Interviewer: Let's begin with the two sequences, each numbered straight through from its first residue. The target is an immunity protein YezG family protein from Oceanospirillales, possibly one domain of it: MDKTIDEVYASIGQQIAGAIKDYWSEAWLFVEFFEDAANFKGEYDSDSERKHYEVPDDVFDDFDVLYEITTEGGSNRWNRAKFTLYPDGKFNIDFQWDQALADEIAANS
The starting binder is a nanobody: QVQLQESGGGLVQAGGSLRLSCTTSGLTFLIIVLSWFRQAPGEEREFVGAINLLLDRTDYADSVKGRFTISRDNAKNTFYLQMNSLKTEDTAVYYCAADRLKPTDDPDDPDYWGQGTQVTVSS

The two are predicted to dock like this:
Amino acid sequence: MDKTIDEVYASIGQQIAGAIKDYWSEAWLFVEFFEDAANFKGEYDSDSERKHYEVPDDVFDDFDVLYEITTEGGSNRWNRAKFTLYPDGKFNIDFQWDQALADEIAANS
Amino acid sequence: QVQLQESGGGLVQAGGSLRLSCTTSGLTFLIIVLSWFRQAPGEEREFVGAINLLLDRTDYADSVKGRFTISRDNAKNTFYLQMNSLKTEDTAVYYCAADRLKPTDDPDDPDYWGQGTQVTVSS
Repeated sequence: MDKTIDEVYASIGQQIAGAIKDYWSEAWLFVEFFEDAANFKGEYDSDSERKHYEVPDDVFDDFDVLYEITTEGGSNRWNRAKFTLYPDGKFNIDFQWDQALADEIAANS
Repeated sequence: QVQLQESGGGLVQAGGSLRLSCTTSGLTFLIIVLSWFRQAPGEEREFVGAINLLLDRTDYADSVKGRFTISRDNAKNTFYLQMNSLKTEDTAVYYCAADRLKPTDDPDDPDYWGQGTQVTVSS
């Protein structure tokens, strides 16, 4: 039932790779979390050209789980993430608190 | 729970061919690279070739390129190393390995290894 963080990362990485039909040298998933919504944007490089891919719906569920895991301690909230995938099976993930995004959300709620 | 078992090693004359098999169990969606390595006595283990499941492509060390081929049979949970035009320099213990999707700061070495199978190429 509960995925480990490694299982979540593997699911995200494989769904990114599966969504890209081209040869690619580096792929990204950019995430913005709002209180009750999220934006996902997929990009990749192919032959020095930056392209977009359609982010699979299952990634949304993976990021809900990831948010729960990474914020369970309560001290390190984030509202932006960047997942970087390399073709050799390596990845990085960067989490960010963007205060401007948080202020915009608060002003519109 | 990932387990790998090599088979198919043996003695073969130079110029001959041999096919190694790696039977896998417990492979989950976590595993994205399946590979072959080899080690001669007193030497470091060296990369032979791999299949990358993210790109569905193979890659080979220069020393075996054009002579060795990796293939898979997913129905049998097995991947293969077809070795042609064998040379005495190919004599080694051959290992199959598997690796998961992992962070860039983790070691490059595969997480899971088989026990090895001896290949001996005589002149």
Where on the target does the nanobody sit?

Designer: On a surface made from a helix, a strand and the loops beside them. The helix offers Glu7, Ala10, Ser11, Gly13, Gln14 and Ala17. The strand offers Leu85 and Tyr86, then Gly89 to Asn92, with Pro87 and Asp88 in a loop between. Tyr23 and Trp24 sit in another loop. The surface is mixed: small and greasy in places, charged at Glu7, Asp88 and Lys90.

Interviewer: And how does the starting nanobody cover it?

Designer: CDR1 lies mostly on the helix, with Phe29 against Glu7, Ala10, Ser11 and Gln14. CDR2 reaches the loops: Asn52 hydrogen-bonds to the backbone of Pro87, while Leu55 rests on Trp24 and Pro87. CDR3 runs along the strand, where Lys102 and Thr104 pair backbone to backbone with the target, Leu101 and Pro103 touch Phe91, and Asp108 forms a salt bridge with Lys90. All of these structures and effects are computed by a prediction model, and no experiment has confirmed any of them.

Interviewer: The first candidate changes CDR1 on the helix: Phe29→Tyr. It keeps the aromatic ring and adds a hydroxyl. What happens?

Designer: Predicted binding is unchanged, so the starting design remains the best design so far. Phe29 packs against Glu7, Ala10, Ser11 and Gln14, and its backbone hydrogen-bonds to Gln14. Tyr29 keeps that backbone bond and most of the packing, loses the packing on Gln14, and gains a side-chain hydrogen bond to the backbone of Glu7. The likely reason for the tie is that the two rings are so similar in size and shape.

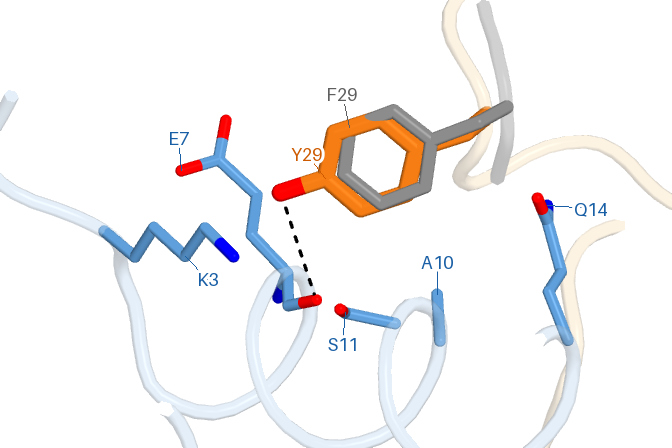
Phe29→Tyr beside target residues Lys3, Glu7, Ala10, Ser11 and Gln14, with the old side chain in gray, the new one in orange and the target's residues in blue. In every panel, a dashed line is a polar contact in that particular model; the description keeps to bonds found in a majority of the models.

Interviewer: The next candidate carries two mutations, Val33→Ile/Thr104→Ala. One slightly enlarges a CDR1 side chain, and the other trims a CDR3 side chain on the strand. What is the effect?

Designer: Predicted binding is improved, and both mutations are carried forward in the new best design so far. At position 33, Val and Ile alike only brush the target's Asp88. Thr104 touches Tyr86, Lys90 and Asn92, with a side-chain hydrogen bond to Asn92. Ala104 gives those up but keeps the backbone pairing with Phe91. The contacts don't explain the gain, and since the mutations came together, neither can be credited with it.

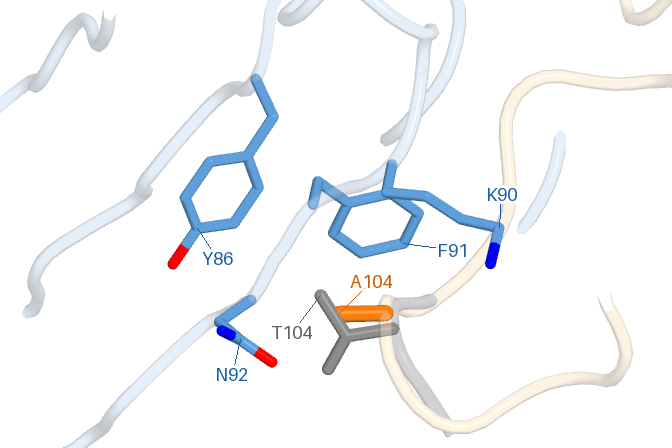
Thr104→Ala beside target residues Tyr86, Lys90, Phe91 and Asn92.

Interviewer: Now two tyrosines go in, one in CDR2 and one in CDR3: Asn52→Tyr/Lys102→Tyr. How does that candidate do?

Designer: Predicted binding is greatly reduced, and the best design so far stays as it was. Asn52 had its hydrogen bond to the backbone of Pro87. Lys102 paired through its backbone with Gly89 and Phe91 while its side chain lay on Lys90. With both tyrosines in place, the model cannot settle on a dependable arrangement for either residue. Two bulky rings replacing slimmer polar side chains may simply not fit, but the pair doesn't show which one does the harm.

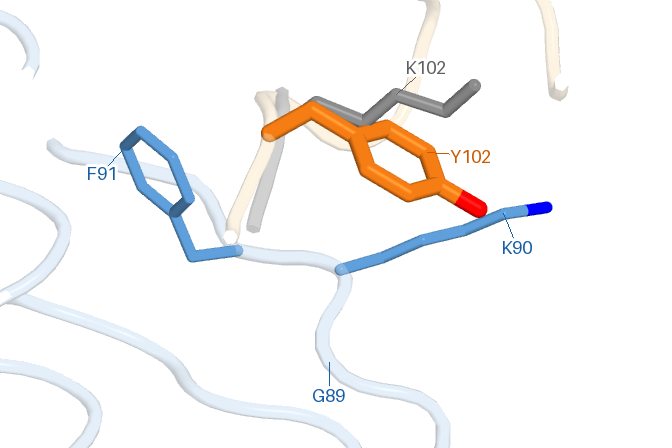
Lys102→Tyr beside target residues Gly89, Lys90 and Phe91.

Interviewer: Another pair, with larger side chains in CDR1 and CDR3: Ile32→Tyr/Ala104→Leu. What is predicted?

Designer: Predicted binding is greatly reduced, so this pair is not kept. In the best design so far, Ile32 rests on Gln14 of the helix, and Ala104 pairs with Phe91 through its backbone. The model gives no trustworthy placement for Tyr32 or Leu104. Added bulk is a plausible cause, though it could come from either position or from both.

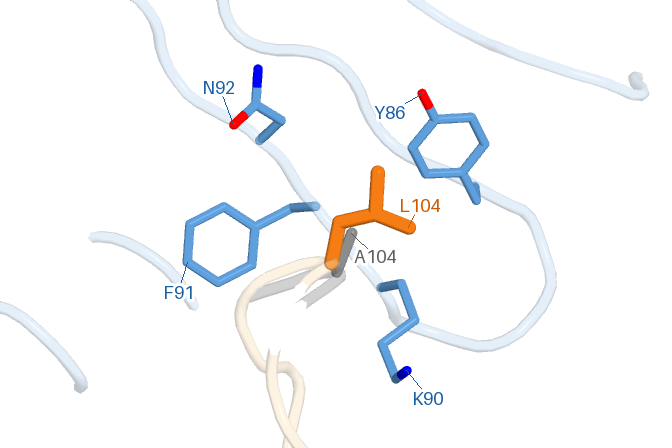
Ala104→Leu beside target residues Tyr86, Lys90, Phe91 and Asn92.

Interviewer: Here is a single mutation in the middle of CDR3: Pro103→Ile. Both side chains are nonpolar, so does the swap matter?

Designer: It does: predicted binding is greatly reduced, and Pro103 stays. Pro103 sits against the target's Phe91, and once it is Ile the model no longer places the residue reliably. Because greasiness is preserved, the loss may come from giving up proline's rigidity, which could help hold the loop in shape.

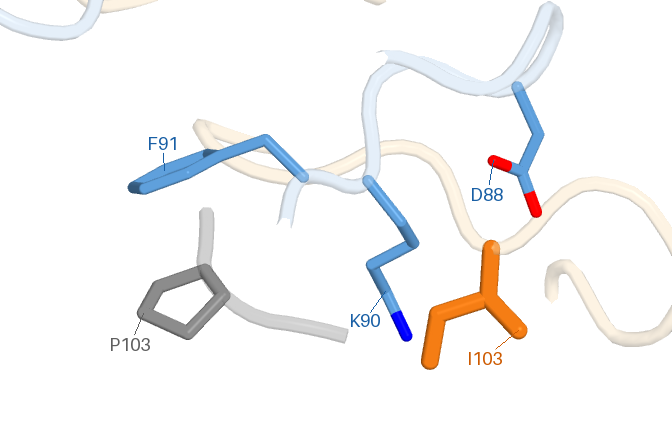
Pro103→Ile, laid onto the earlier design's pose, beside target residues Asp88, Lys90 and Phe91.

Interviewer: Further along CDR3, Asp108 faces a lysine on the target. What does Asp108→Glu do, with the same charge on a longer side chain?

Designer: Predicted binding is unchanged, and the best design so far keeps Asp108. Both versions form the salt bridge with Lys90, and that shared charge probably explains the tie. Elsewhere in the model, Arg57 now packs on Tyr23, while the backbone hydrogen bond from the binder's Asp106 to Lys90 disappears.

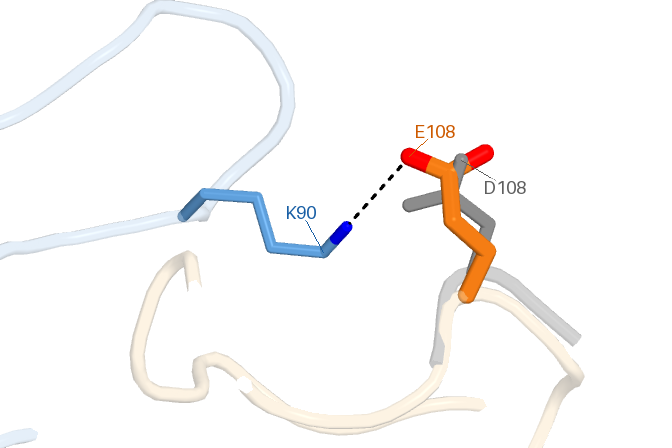
Asp108→Glu beside target residue Lys90.

Interviewer: Back to CDR2, with one mutation alone: Asn52→Ile. That trades a polar side chain for a greasy one. The result?

Designer: Predicted binding is greatly reduced, and Asn52 is retained. Asn52 hydrogen-bonds to the backbone of Pro87, whereas Ile52 only grazes Pro87 and Asp88. The model does add contacts from Ile32 to Gly89 and from Arg57 to Tyr23, but they don't make up the difference. A nonpolar side chain probably suits this polar spot beside Asp88 poorly.

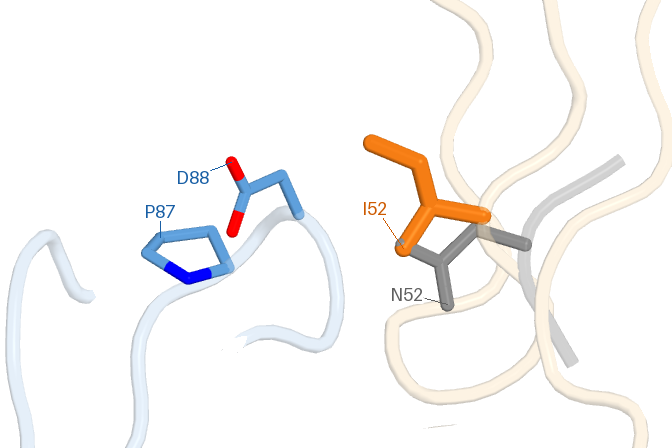
Asn52→Ile beside target residues Pro87 and Asp88.

Interviewer: The next candidate reverses a charge at the start of CDR3: Asp99→Arg. How does it fare?

Designer: Predicted binding is improved, and Arg99 enters the new best design so far. Asp99 had no lasting contact with the target. Arg99 hydrogen-bonds to the backbone of Asp88 and Gly89 and lies along Lys90. A positive side chain plausibly suits the neighborhood of acidic Asp88 better than a negative one. Ile32 also comes to rest on Gly89. One less comfortable detail is that the binder's Asp108 now sits near Asp88, which has the same charge.

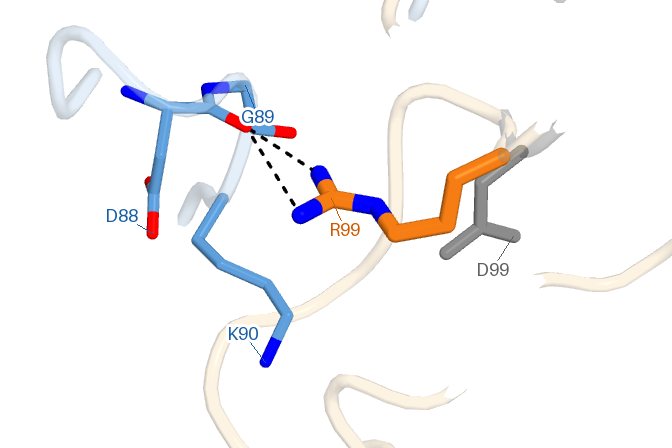
Asp99→Arg beside target residues Asp88, Gly89 and Lys90.

Interviewer: Position 32 comes up again, this time with a cut rather than an addition: Ile32→Ala. What does losing that side chain do?

Designer: Predicted binding is improved, and Ala32 is carried forward in the new best design so far. Ile32 packed on Gly89, while Ala32 only skims Asp88 and Gly89, so the gain doesn't come from this residue's own contacts. Its neighbors change instead: Leu27 reaches Glu7, Ile31 makes a backbone hydrogen bond to Gln14, and Ile33 packs on Asp88. Leu54 lets go of Gln14, and Arg99 loses its bond to Gly89. Perhaps a smaller residue here lets the rest of CDR1 settle better.

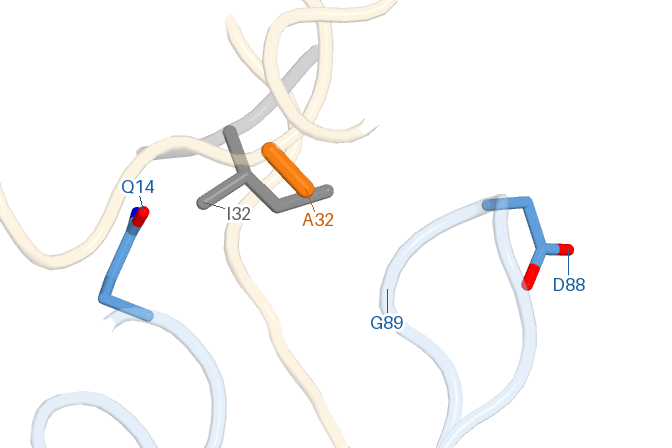
Ile32→Ala beside target residues Gln14, Asp88 and Gly89.

Interviewer: Leu101 sits between the helix and the strand. What if it becomes polar, with Leu101→His?

Designer: Predicted binding is reduced, and Leu101 stays. Leu101 touches Ala10, Gly13, Gln14, Gly89 and Phe91. His101 keeps Ala10 and adds hydrogen bonds to Gln14 and to the backbone of Gly89, but it gives up the packing on Phe91 and Gly13. Around it, Lys102 loses its backbone pairing with Gly89, and CDR1 loses two helix contacts. The likely reason is that a greasy side chain suits this largely nonpolar pocket better than a polar ring.

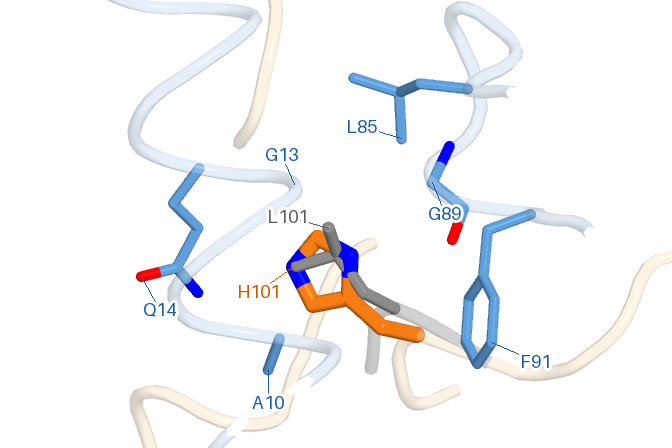
Leu101→His beside target residues Ala10, Gly13, Gln14, Leu85, Gly89 and Phe91.

Interviewer: Two positions already discussed now change together: Asn52→Asp/Arg99→Asn. What is the verdict?

Designer: Predicted binding is unchanged, so the best design so far keeps Asn52 and Arg99. Asp52 loses the hydrogen bond to Pro87 and merely brushes Pro87 and Asp88. Arg99 had a salt bridge and a backbone hydrogen bond to Asp88, plus packing on Lys90, and Asn99 holds onto none of it. Leu54 gains a contact with Leu85. That seems too little to offset such losses, so the contacts don't explain the tie. It does suggest that neither set of contacts is indispensable, at least in this combination.

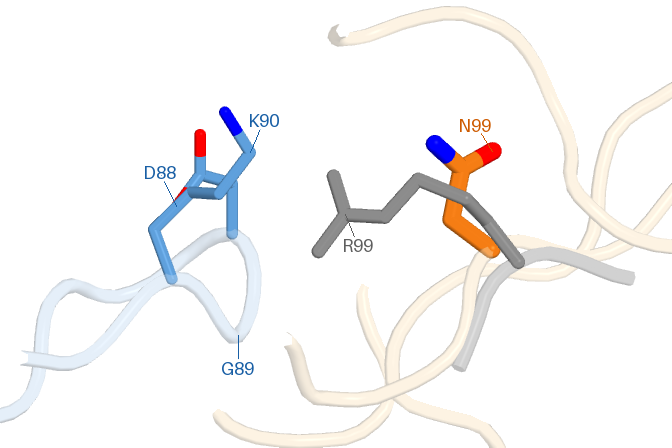
Arg99→Asn beside target residues Asp88, Gly89 and Lys90.

Interviewer: What about lengthening an acidic residue late in CDR3, with Asp106→Glu?

Designer: Predicted binding is unchanged, and Asp106 remains. Its contact with the target is a hydrogen bond from its backbone to Lys90, and Glu106 makes the same one. As the side chain isn't what makes that bond, a slightly longer one with the same charge plausibly changes little.

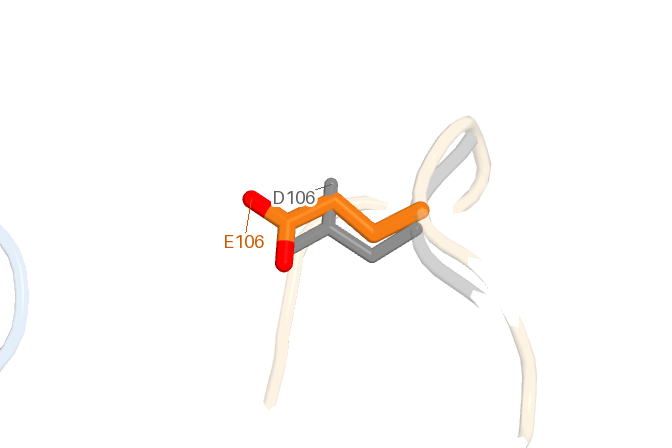
Asp106→Glu, with no target residue close enough to be drawn.

Interviewer: The next candidate pairs a CDR2 mutation with a CDR3 one: Arg57→Pro/Pro107→Gln. What happens?

Designer: Predicted binding is unchanged, and neither mutation is carried forward. Arg57 packs on Tyr23, and Pro57 has no lasting contact. At position 107, both Pro and Gln only skim Lys90. The model also loses Leu27's contact with Glu7 and the backbone hydrogen bond from Ala104 to Lys90. A tie despite these losses suggests that they contribute little, though one mutation could be masking the other.

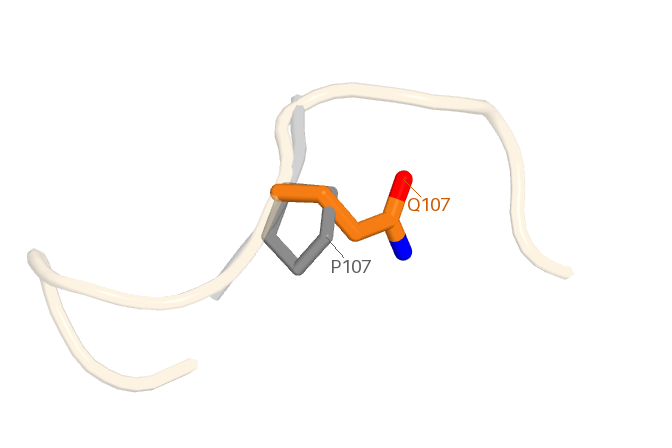
Pro107→Gln, with no target residue close enough to be drawn.

Interviewer: Ile33 now packs on Asp88. Does a large aromatic ring do the job, with Ile33→Phe?

Designer: No: predicted binding is greatly reduced, and Ile33 stays. Phe33 still packs on Asp88, so the direct contact survives. The change shows around it: Phe29 lets go of Glu7 and Ala10 and shifts to Gln14, Leu27 loses Glu7, and Leu30 moves onto Ala10. The ring is probably too bulky here and disturbs how CDR1 lies on the helix.

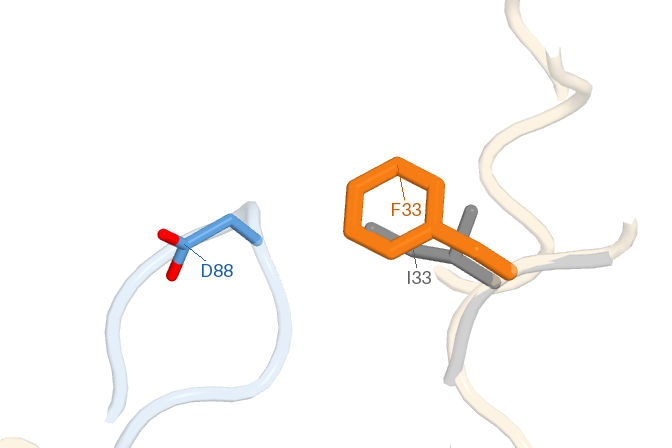
Ile33→Phe beside target residue Asp88.

Interviewer: Position 104 returns on its own, with Ala104→Tyr. Does a big side chain matter there?

Designer: Predicted binding is unchanged, so Ala104 is kept. Tyr104 gains packing on Tyr86 and retains the backbone hydrogen bonds to Lys90 and Phe91. Those backbone bonds probably matter more than the side chain. The result also shows that bulk as such isn't excluded at this position.

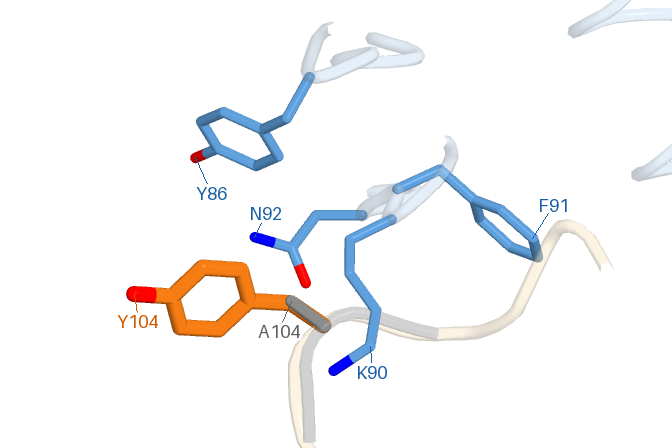
Ala104→Tyr beside target residues Tyr86, Lys90, Phe91 and Asn92.

Interviewer: And Asp106→Pro, which puts a rigid residue where the backbone bonds to Lys90?

Designer: Predicted binding is greatly reduced, and Asp106 stays. Pro106 has no lasting contact with the target, and the bond to Lys90 is gone. That bond was also missing from the Asp108→Glu model, which showed no loss, so its absence is probably not the whole story. Proline's rigidity may reshape the loop: Leu101 comes off Phe91, Leu27 comes off Glu7, and Arg99 ends up near Lys90, which has the same charge.

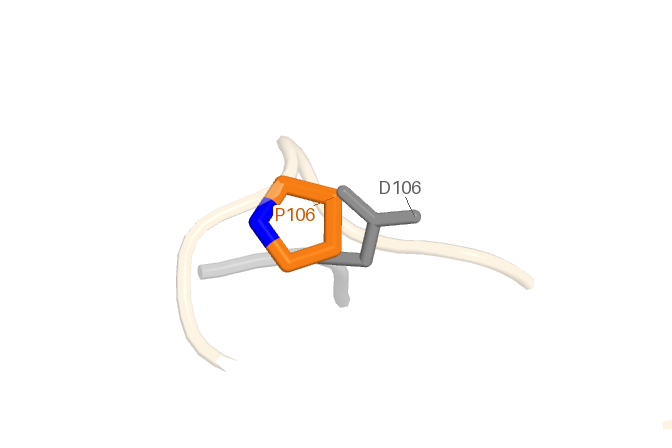
Asp106→Pro, with no target residue close enough to be drawn.

Interviewer: That is the last candidate. Which design comes out best overall?

Designer: The one carrying Val33→Ile, Thr104→Ala, Asp99→Arg and Ile32→Ala. Its predicted binding is greatly improved over the starting nanobody, and the model is confident of its interface. Its sequence is: QVQLQESGGGLVQAGGSLRLSCTTSGLTFLIAILSWFRQAPGEEREFVGAINLLLDRTDYADSVKGRFTISRDNAKNTFYLQMNSLKTEDTAVYYCAARRLKPADDPDDPDYWGQGTQVTVSS

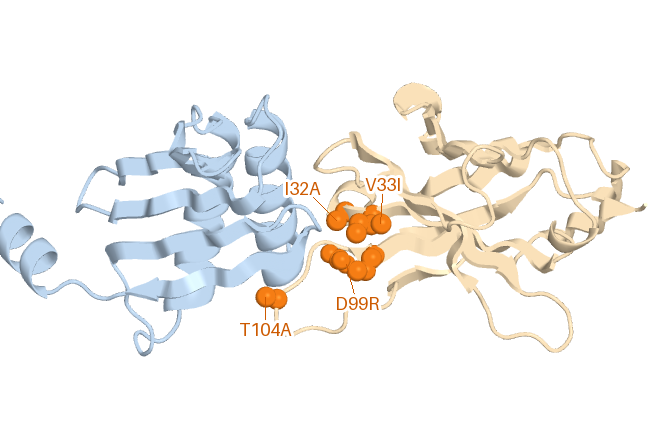
The whole final complex, with the target in pale blue, the binder in pale orange and the side chains that differ from the start as orange spheres.

Interviewer: So what does this target want from a binder?

Designer: The predictions favor a CDR3 that runs along the strand and pairs with it through its backbone. Within it, they favor a greasy Leu101 between helix and strand, and Pro103 against Phe91. Position 108 wants an acidic side chain for Lys90, and Asp or Glu serves equally well. Position 106 accepts either acid but not proline. Position 104 tolerates Ala or Tyr, as long as the backbone pairing holds.

Interviewer: And the other two loops?

Designer: In CDR1, position 29 wants an aromatic ring on the helix, Phe or Tyr. Position 32 favors a small residue, and position 33 a mid-sized aliphatic one rather than Phe. In CDR2, position 52 should not be greasy: Asn works, and Asp is tolerated alongside Asn99. Arg99 is predicted to beat Asp99 near Asp88, yet that same pair suggests Arg isn't essential.

Interviewer: What should a designer avoid, and what stays open?

Designer: The predictions advise against Ile at 52 or 103, Phe at 33, His at 101 and Pro at 106. Tyr at 52 with Tyr at 102, and Tyr at 32 with Leu at 104, also do badly, but only as pairs, so the blame can't be divided. Nor can the credit for Ile33 and Ala104. The broader lesson is that more contact is not always better: trimming position 32 improves predicted binding, while Phe33 keeps its contact and still does badly.